# Redesigning an antibody against a TusA family sulfurtransferase

The target is a sulfurtransferase TusA family protein: MVIEDIQLRKIDENYYELDVRGMVCPFPQVLISKALKSLTSNEKLEVFIDNPPSVREIPLSLERNGYKVERTKVDENNWKLVVEIKQRQ

The starting antibody Fv: VH: QVQLVQSGAEVKKPGASVKVSCKAFGYTFTYYYMHWVRQAPGQGLEWVGWIRFDNGLTRYAQKFQGRVTMTRDTSISTAYMELSRLRSDDTAVYYCAREGPGFIRALASWGQGTMVTVSS VL: DIQMTQSPSSVSASVGDRVTIACQASQYISNNLNWYQQRPGKAPQLLIYKASSLQSGVPSRFSGSGSGTDFTLTINSLQPEDFATYYCQQDYGTRYTFGGGTKLEIK

Computed backbone of the complex, before any changes:
């Protein structure tokens, strides 16, 4: 795996996907953080993930750092995270 | 290993519609892209579009916009491509093809193809 | 949309020969270039993804190179089963496009 070579897919206006399935800690968090640095406040990141420890810990970390995270279990071994910047005045 | 099995050959008249199905076996994960690619007799490969299986989001090649509709039924792991207002130059083999796992966007698995013939 | 130009459109070669097929993109596509083999009467099969990565089960006599706009597929020591049509295809944009194909025929 090449950490520096993130390949986000733009799937719609202001909407990107990142697939980190098959990765173990700390790589899902590292890639998600790197991807979010390249996005703006109007953009969303949809993350596909299959690592249970990361599914539990990453939303907590992101929310602490000002992101809104919606977690959905897709099937027995797969989750989807939708990450966006919290709206602020 | 994923196996893609397509519906049988179709013969249609100009102006009709055709709906081709593609059923996936051996893997039930729904977060993937299914593509459709056609090939007219003696010609090259032409990309028609993709559908993201989990949510039904689609993207079509510009020439097919307005004539093609891609759908899926997650309960039976089946994708569909419908092409309307058929004309003779739509005669082709239509393939479904699935992207590879994880970080691969390439079309790693292909169906056997469905011949669609449009003639008077 | 991104146009993909393959050359040559056809090539005649003998078993044991080394063959090179070129593919050029109309704009920068990084390494988002894939190669497919299509034998007569069969569906295409993925050979190479991300410009140079061999798909599982593909013989090592196949190799890919290039980045940006210019890409090459090389087949070393041709075998009888390699006589087929080869296509490049970009996955850089949200809409995919294929090259026109290169037919490799037995001399």
């Amino acid at each position: 795996m090449v950490i520096e070579d993130i390949q986000l897919r733009k799937i719609d206006e202001n909407y990107y996907e990142l697939d980190v399935r098959g990765m173990v800690c700390p790589f899902p968090q590292v890639l998600i953080s790197k991807a979010l640095k390249s996005l703006t406040s109007n953009e969303k990141l949809e993350v596909f993930i299959d690592n249970p420890p990361s599914v539990r810990e990453i939303p907590l970390s992101l929310e602490r750092n000002g992101y809104k995270v919606e977690r959905t279990k897709v099937d027995e071994n797969n989750w989807k995270l939708v990450v966006e910047i919290k709206q602020r005045q | 290993q994923v196996q893609l099995v397509q519906s049988g050959a179709e013969v249609k008249k100009p102006g009709a519609s055709v709906k081709v199905s593609c059923k996936a076996f051996g893997y039930t994960f729904t977060y993937y892209y299914m593509h459709w690619v056609r090939q007219a007799p003696g010609q090259g490969l032409e990309w028609v579009g993709w559908i993201r299986f989990d949510n039904g989001l689609t993207r079509y090649a510009q020439k097919f916009q307005g004539r093609v509709t891609m759908t899926r039924d997650t309960s039976i792991s089946t994708a569909y491509m419908e092409l309307s207002r058929l004309r003779s130059d739509d005669t082709a083999v239509y393939y479904c093809a699935r992207e590879g796992p994880g970080f691969i966007r390439a079309l790693a698995s292909w169906g056997q193809g469905t011949m669609v013939t449009v003639s008077s | 949309d991104i146009q993909m130009t393959q050359s040559p459109s056809s090539v005649s070669a003998s078993v044991g020969d080394r063959v090179t097929i070129a593919c050029q993109a109309s704009q920068y596509i990084s390494n988002n270039l894939n190669w497919y083999q299509q034998r007569p009467g069969k569906a295409p099969q993925l050979l190479i993804y991300k410009a140079s990565s061999l798909q599982s089960g593909v013989p090592s006599r196949f190799s890919g190179s290039g980045s940006g706009t210019d890409f090459t597929l090389t087949i070393n020591s041709l075998q009888p089963e390699d006589f087929a049509t080869y296509y490049c295809q970009q996955d850089y944009g949200t809409r995919y496009t294929f090259g026109g194909g290169t037919k490799l025929e037995i001399k």

None of these antibodies has been made or tested, so every structure and binding effect here is a prediction.

## 1. H:W50→Y

H:W50 grazes the target's I11 (H: and L: mark the antibody's heavy and light chains, target residues have no prefix, and each chain is numbered sequentially). If H:W50→Y is the only change, does predicted binding remain the same?

Prediction: Yes, roughly. The tyrosine brushes R9 instead, and neither ring appears to contribute much. The starting design remains the baseline, the best design so far.

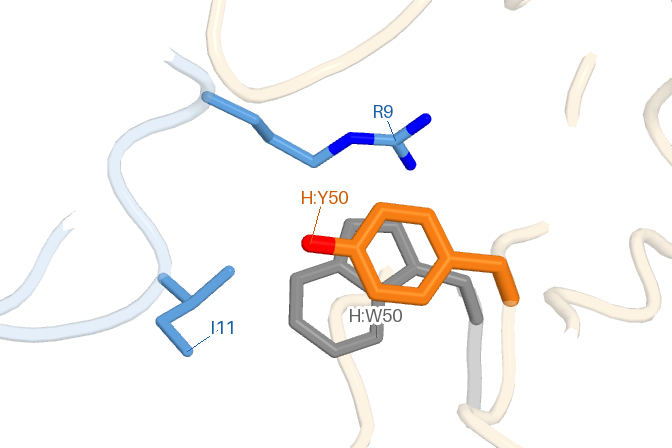
H:W50→Y with R9 and I11, showing the old side chain in gray, the new one in orange and target residues in blue. Throughout, dashed lines are the polar contacts of just the one model drawn; the text goes by what most predictions agree on, which may be fewer bonds.

## 2. H:R52→Y

H:R52, in CDR-H2, forms salt bridges with E17 and E46 and rests against F48, near the like-charged K80. Is H:R52→Y tolerated without loss of modelled affinity?

Prediction: No, affinity falls sharply, and no reliable pose emerges. A neutral tyrosine cannot form those salt bridges, which probably explains the loss. The arginine stays.

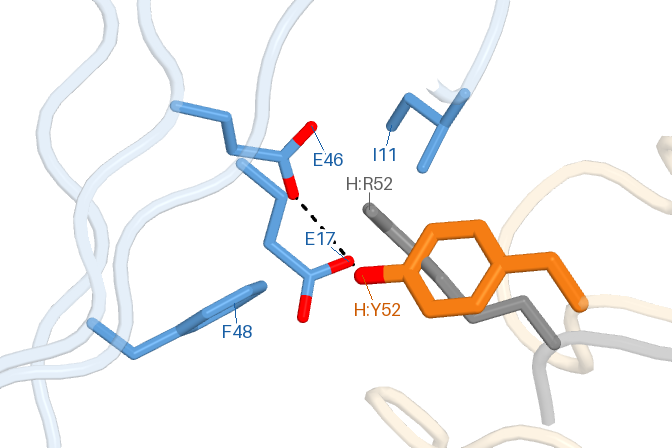
H:R52→Y with the target's I11, E17, E46 and F48.

## 3. H:R105→T

In CDR-H3, H:R105 hydrogen-bonds to the backbone of Q7 and L8 and lies against R9 despite their shared charge. Which way does predicted affinity move with H:R105→T?

Prediction: Downward, and the pose becomes uncertain. Threonine is probably too short to reach that backbone. The baseline stands.

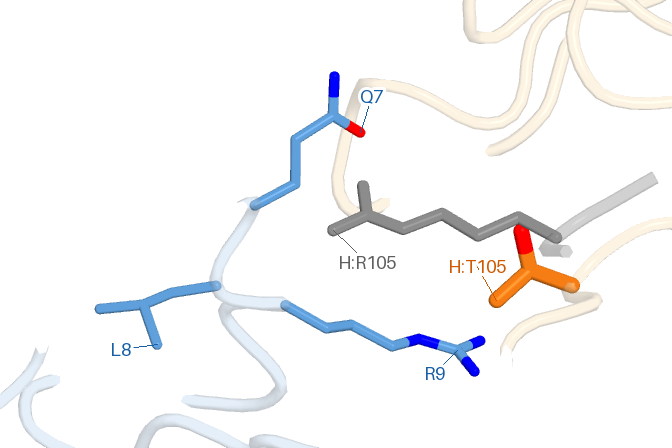
H:R105→T with the target's Q7, L8 and R9.

## 4. H:N55→D

H:N55, in CDR-H2, has no lasting contact with the target. With H:N55→D as the only difference, does computed binding stay the same?

Prediction: No, it increases, and this variant becomes the baseline. Both H:D55 and H:D54 form salt bridges with K80, H:R59 pairs with D12, and H:Y31 shifts from V74 to R21. H:L57 loses I11 and H:F103 loses V20. The gain may reflect this wider charge pairing more than the H:D55 bridge itself.

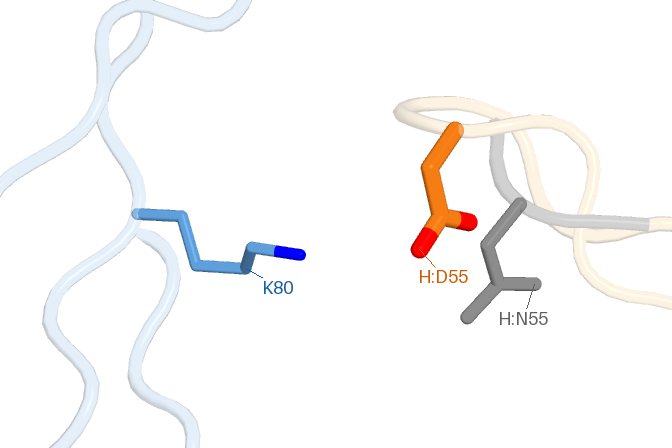
H:N55→D with the target's K80.

## 5. H:R52→V and H:R105→Q

H:R52 still pairs with E17 and E46, while H:R105 holds the backbone of Q7 and L8. Are H:R52→V and H:R105→Q tolerated together without loss of predicted affinity?

Prediction: No, much affinity is lost, and the antibody cannot be placed with confidence. The effects cannot be separated, though replacing either arginine alone is also unfavorable in variants 2 and 3. Neither change is kept.

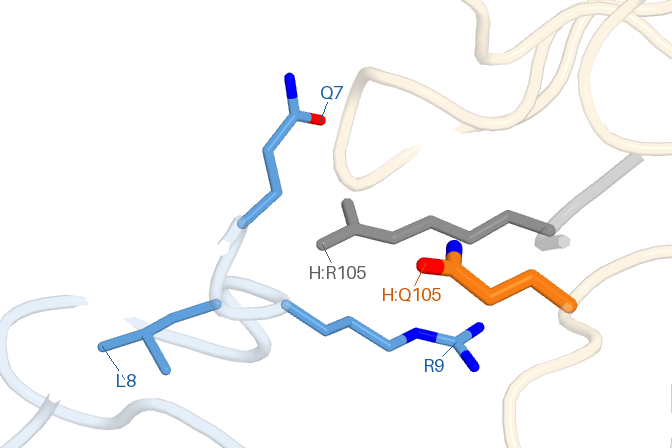
H:R105→Q with the target's Q7, L8 and R9.

## 6. H:Y33→K and H:R59→Y

H:Y33, in CDR-H1, sits against R9 and hydrogen-bonds to E17. H:R59, in CDR-H2, bonds to the I11 backbone and pairs with D12. Where does modelled affinity go with H:Y33→K and H:R59→Y?

Prediction: Downward, so the baseline holds. The antibody adopts a different pose, with H:K33 bridging to D50 and H:Y59 touching N77 and bonding to the E76 backbone. These contacts apparently fail to make up for the original ones.

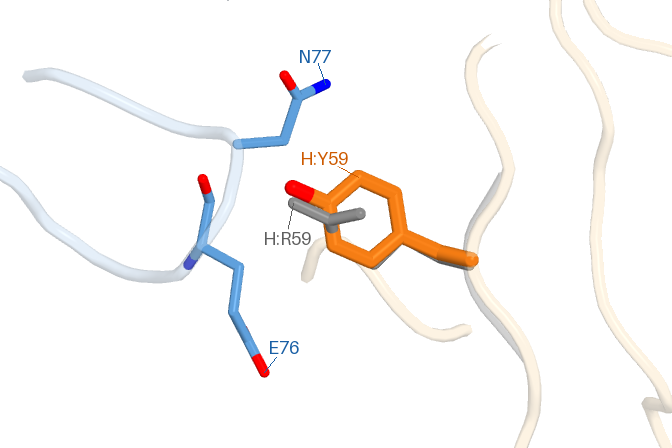
H:R59→Y with the target's E76 and N77, the old antibody overlaid on the new pose.

## 7. H:D54→I

H:D54, in CDR-H2, touches F48 and V74 and forms a salt bridge with K80. If H:D54→I is the sole change, does predicted binding hold steady?

Prediction: Yes, approximately. Isoleucine keeps F48 and V74 and adds N78, while L:T94 loses K10. Greasier packing may offset the missing salt bridge. The baseline keeps its aspartate.

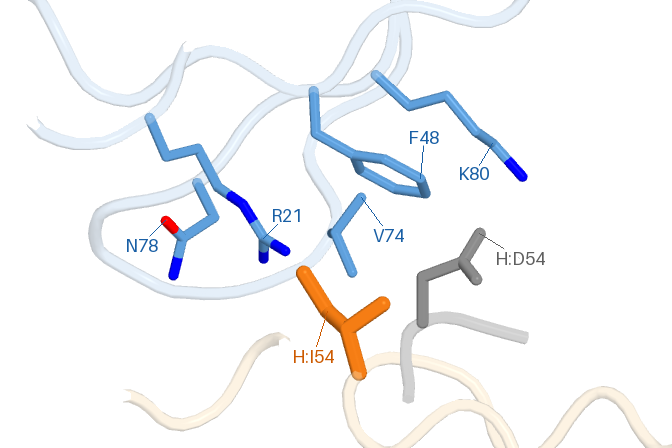
H:D54→I with the target's R21, F48, V74, N78 and K80.

## 8. H:Y31→S and L:T94→I

H:Y31, in CDR-H1, leans on R21, bonds to it through its own backbone, and hydrogen-bonds to D50. L:T94, in CDR-L3, touches K10 and I11. Are H:Y31→S and L:T94→I tolerated without loss of computed affinity?

Prediction: Yes, and affinity even improves, so both enter the baseline. H:S31 makes no stable contact, L:I94 covers K10, I11 and now D12, and H:D54 switches its salt bridge from K80 to R21. Isoleucine's broader packing could help, as could less bulk at H:31, but neither is isolated.

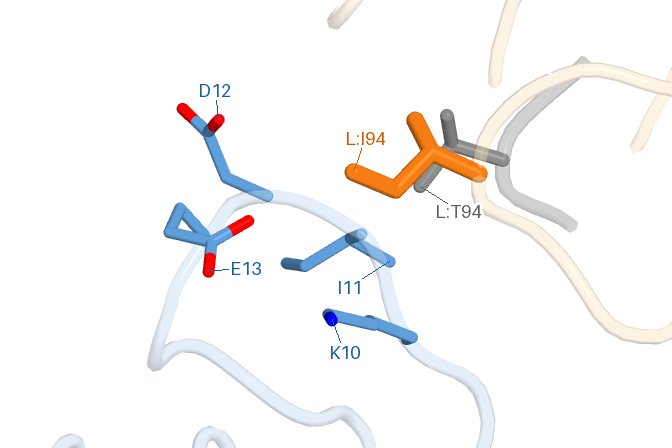
L:T94→I with the target's K10, I11, D12 and E13.

## 9. L:Y28→F and L:S30→R

Neither of these CDR-L1 residues consistently touches the target. Which direction does predicted affinity take with L:Y28→F and L:S30→R?

Prediction: Neither; it stays about level. L:R30 reaches Q7 and hydrogen-bonds to it, while L:F28 stays unengaged. The new bond may only repay the cost of ordering a flexible arginine. Neither change is carried forward.

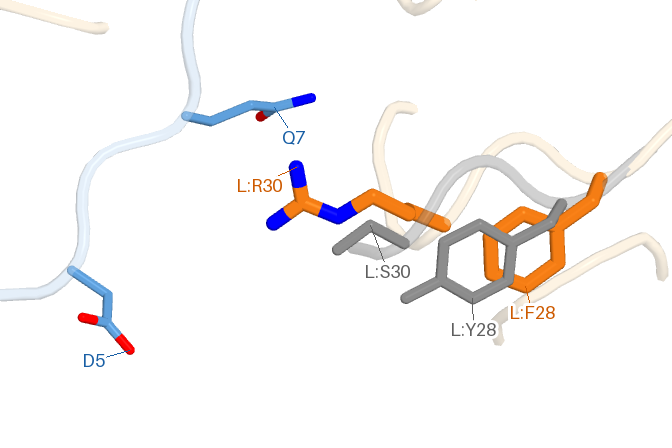
L:S30→R and L:Y28→F with the target's D5 and Q7.

## 10. H:F103→T

H:F103, in CDR-H3, rests on M23. With only H:F103→T, does modelled binding remain the same?

Prediction: Yes, more or less. Threonine finds no steady partner, suggesting that the ring's contact with M23 is worth little. The baseline is unchanged.

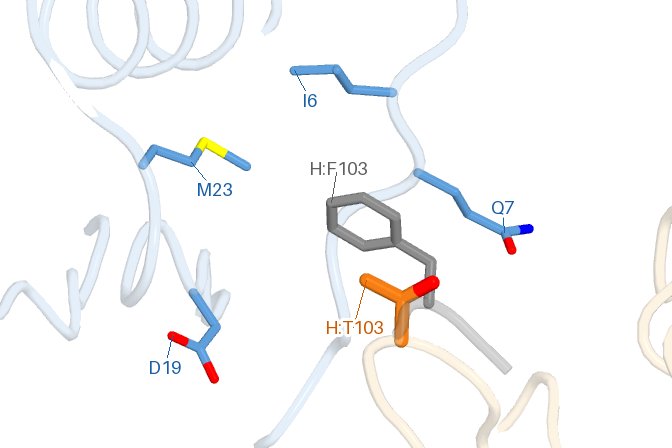
H:F103→T with the target's I6, Q7, D19 and M23.

## 11. L:N32→S and L:I94→T

L:N32, in CDR-L1, has no persistent contact, while L:I94 lies along K10, I11 and D12. Can the antibody take L:N32→S and L:I94→T without losing predicted affinity?

Prediction: No, affinity drops, and both are discarded. L:S32 gains a hydrogen bond to Q7, but L:T94 touches only I11. Reduced packing at L:94 would fit variant 8 too, although the serine may share responsibility.

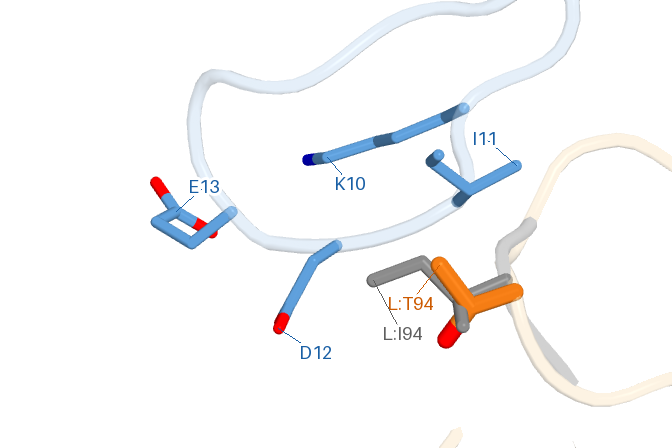
L:I94→T with the target's K10, I11, D12 and E13.

## 12. H:D55→K

H:D55 pairs with K80 but also sits near the negatively charged E46. Which way does computed affinity move with H:D55→K?

Prediction: Hardly at all, so the aspartate stays. Lysine has no regular partner, and H:D54 loses its bridge to R21. Meanwhile, H:T30 bonds to D75, and H:F53 and the H:S31 backbone engage R21. These gains, with relief from E46's repulsion, may balance the lost bridges.

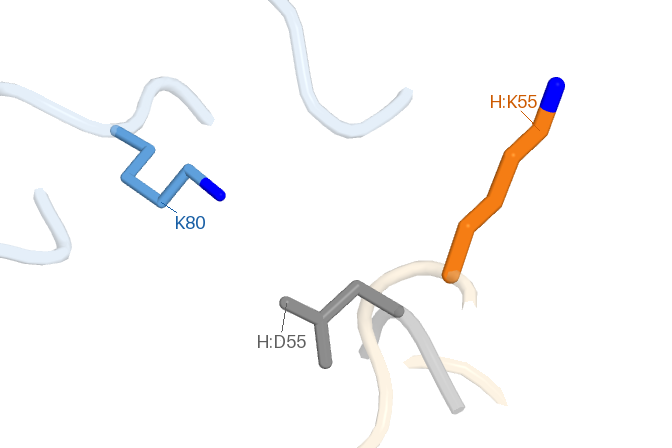
H:D55→K with the target's K80.

## 13. H:E99→V and L:I94→T

H:E99, in CDR-H3, forms a salt bridge with R9, and L:I94 spans K10 to D12. If H:E99→V and L:I94→T are the only differences, is predicted binding unchanged?

Prediction: No, it decreases steeply, with no dependable pose. Removing the glutamate plausibly leaves R9 without a countercharge beside H:R105, and the smaller residue at L:94 may add to the cost. The baseline stands.

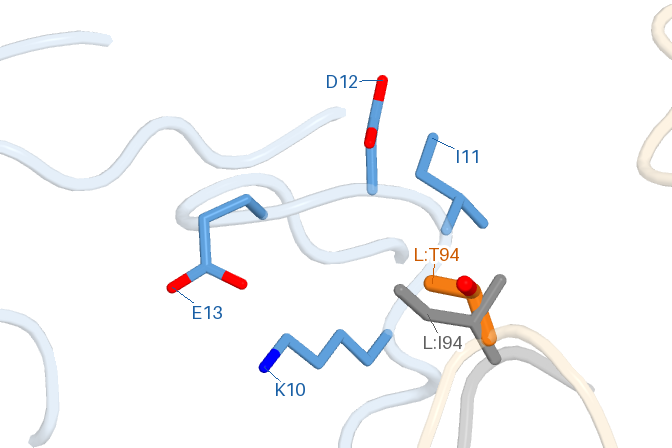
L:I94→T with the target's K10, I11, D12 and E13.

## 14. H:W50→Y and H:A108→G

Neither H:W50 in CDR-H2 nor H:A108 in CDR-H3 holds a steady contact in this baseline. Are H:W50→Y and H:A108→G tolerated without loss of modelled affinity?

Prediction: Yes, and affinity rises, making this the baseline. H:Y50 only skims R9 and I11, and H:G108 stays unengaged. Elsewhere, H:S31 bonds to R21 and D75 and H:F53 meets F48, while H:D54 loses its R21 bridge and H:F103 leaves M23.

Direct contacts do not explain the gain. H:W50→Y alone changes little in variant 1, but on a different baseline, so neither change can be credited separately.

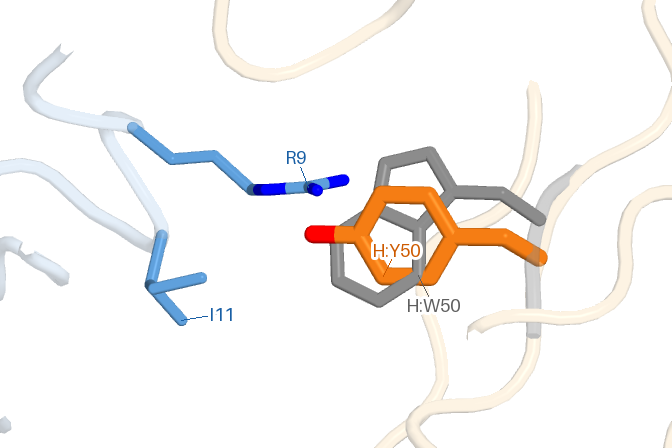
H:W50→Y with the target's R9 and I11.

## 15. H:S31→F and H:F103→S

H:S31 hydrogen-bonds to D75 and, through its backbone, to R21, which H:F103 also touches. Where does predicted affinity move with H:S31→F and H:F103→S?

Prediction: Downward, so neither is kept. H:F31 trades those bonds for contact with N78, and H:S103 disengages. H:F53 also loses V74, and H:D54 its packing against K80. Since H:103 tolerates threonine in variant 10, bulk at H:31 is the likelier cause, though unproven.

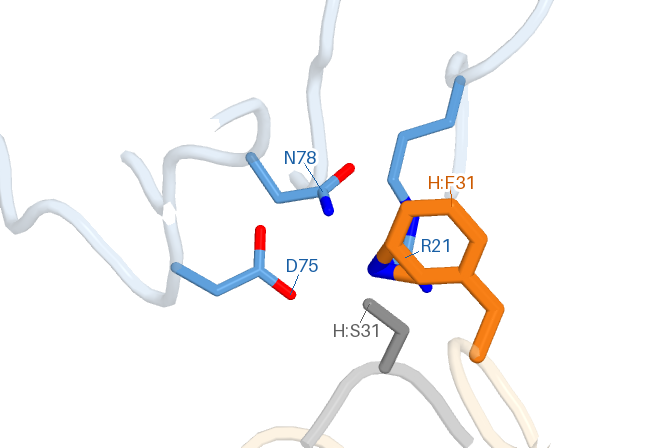
H:S31→F with the target's R21, D75 and N78.

## What this target wants

The best design is variant 14, predicted to bind far better than the start. It carries H:Y31→S, H:W50→Y, H:N55→D, H:A108→G and L:T94→I.

Its sequence: VH: QVQLVQSGAEVKKPGASVKVSCKAFGYTFTSYYMHWVRQAPGQGLEWVGYIRFDDGLTRYAQKFQGRVTMTRDTSISTAYMELSRLRSDDTAVYYCAREGPGFIRALGSWGQGTMVTVSS VL: DIQMTQSPSSVSASVGDRVTIACQASQYISNNLNWYQQRPGKAPQLLIYKASSLQSGVPSRFSGSGSGTDFTLTINSLQPEDFATYYCQQDYGIRYTFGGGTKLEIK

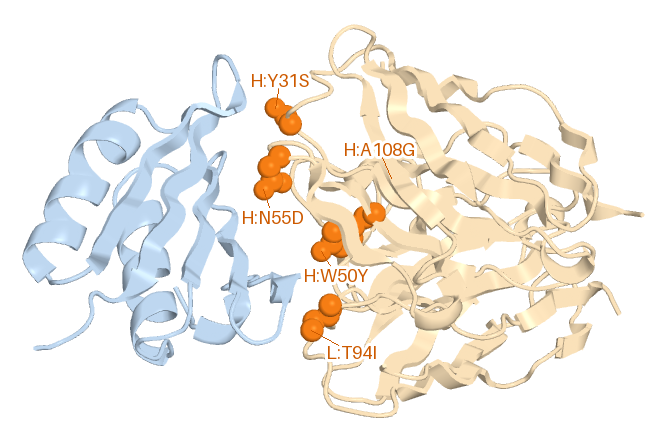
The final complex, with the target in pale blue, the antibody in pale orange and changed side chains as orange spheres.

The predictions favor a core of matched charges and hydrogen bonds: arginine at H:52 for E17 and E46, arginine at H:105 for the backbone of Q7 and L8, and probably glutamate at H:99 for R9. Paired changes also point to tyrosine at H:33 for R9 and E17, arginine at H:59 for I11 and D12, isoleucine at L:94 along K10 to D12, and a small polar residue at H:31. Tyrosine at H:50 with glycine at H:108 is favored for unclear reasons.

There is more freedom near K80. Aspartate beats asparagine at H:55, yet lysine does about as well as aspartate, and H:54 accepts isoleucine. An added bond to Q7 from CDR-L1 brings no evident gain, and the ring at H:103 appears dispensable in variant 10. Above all, the predictions argue against trading the core's charged side chains for neutral ones.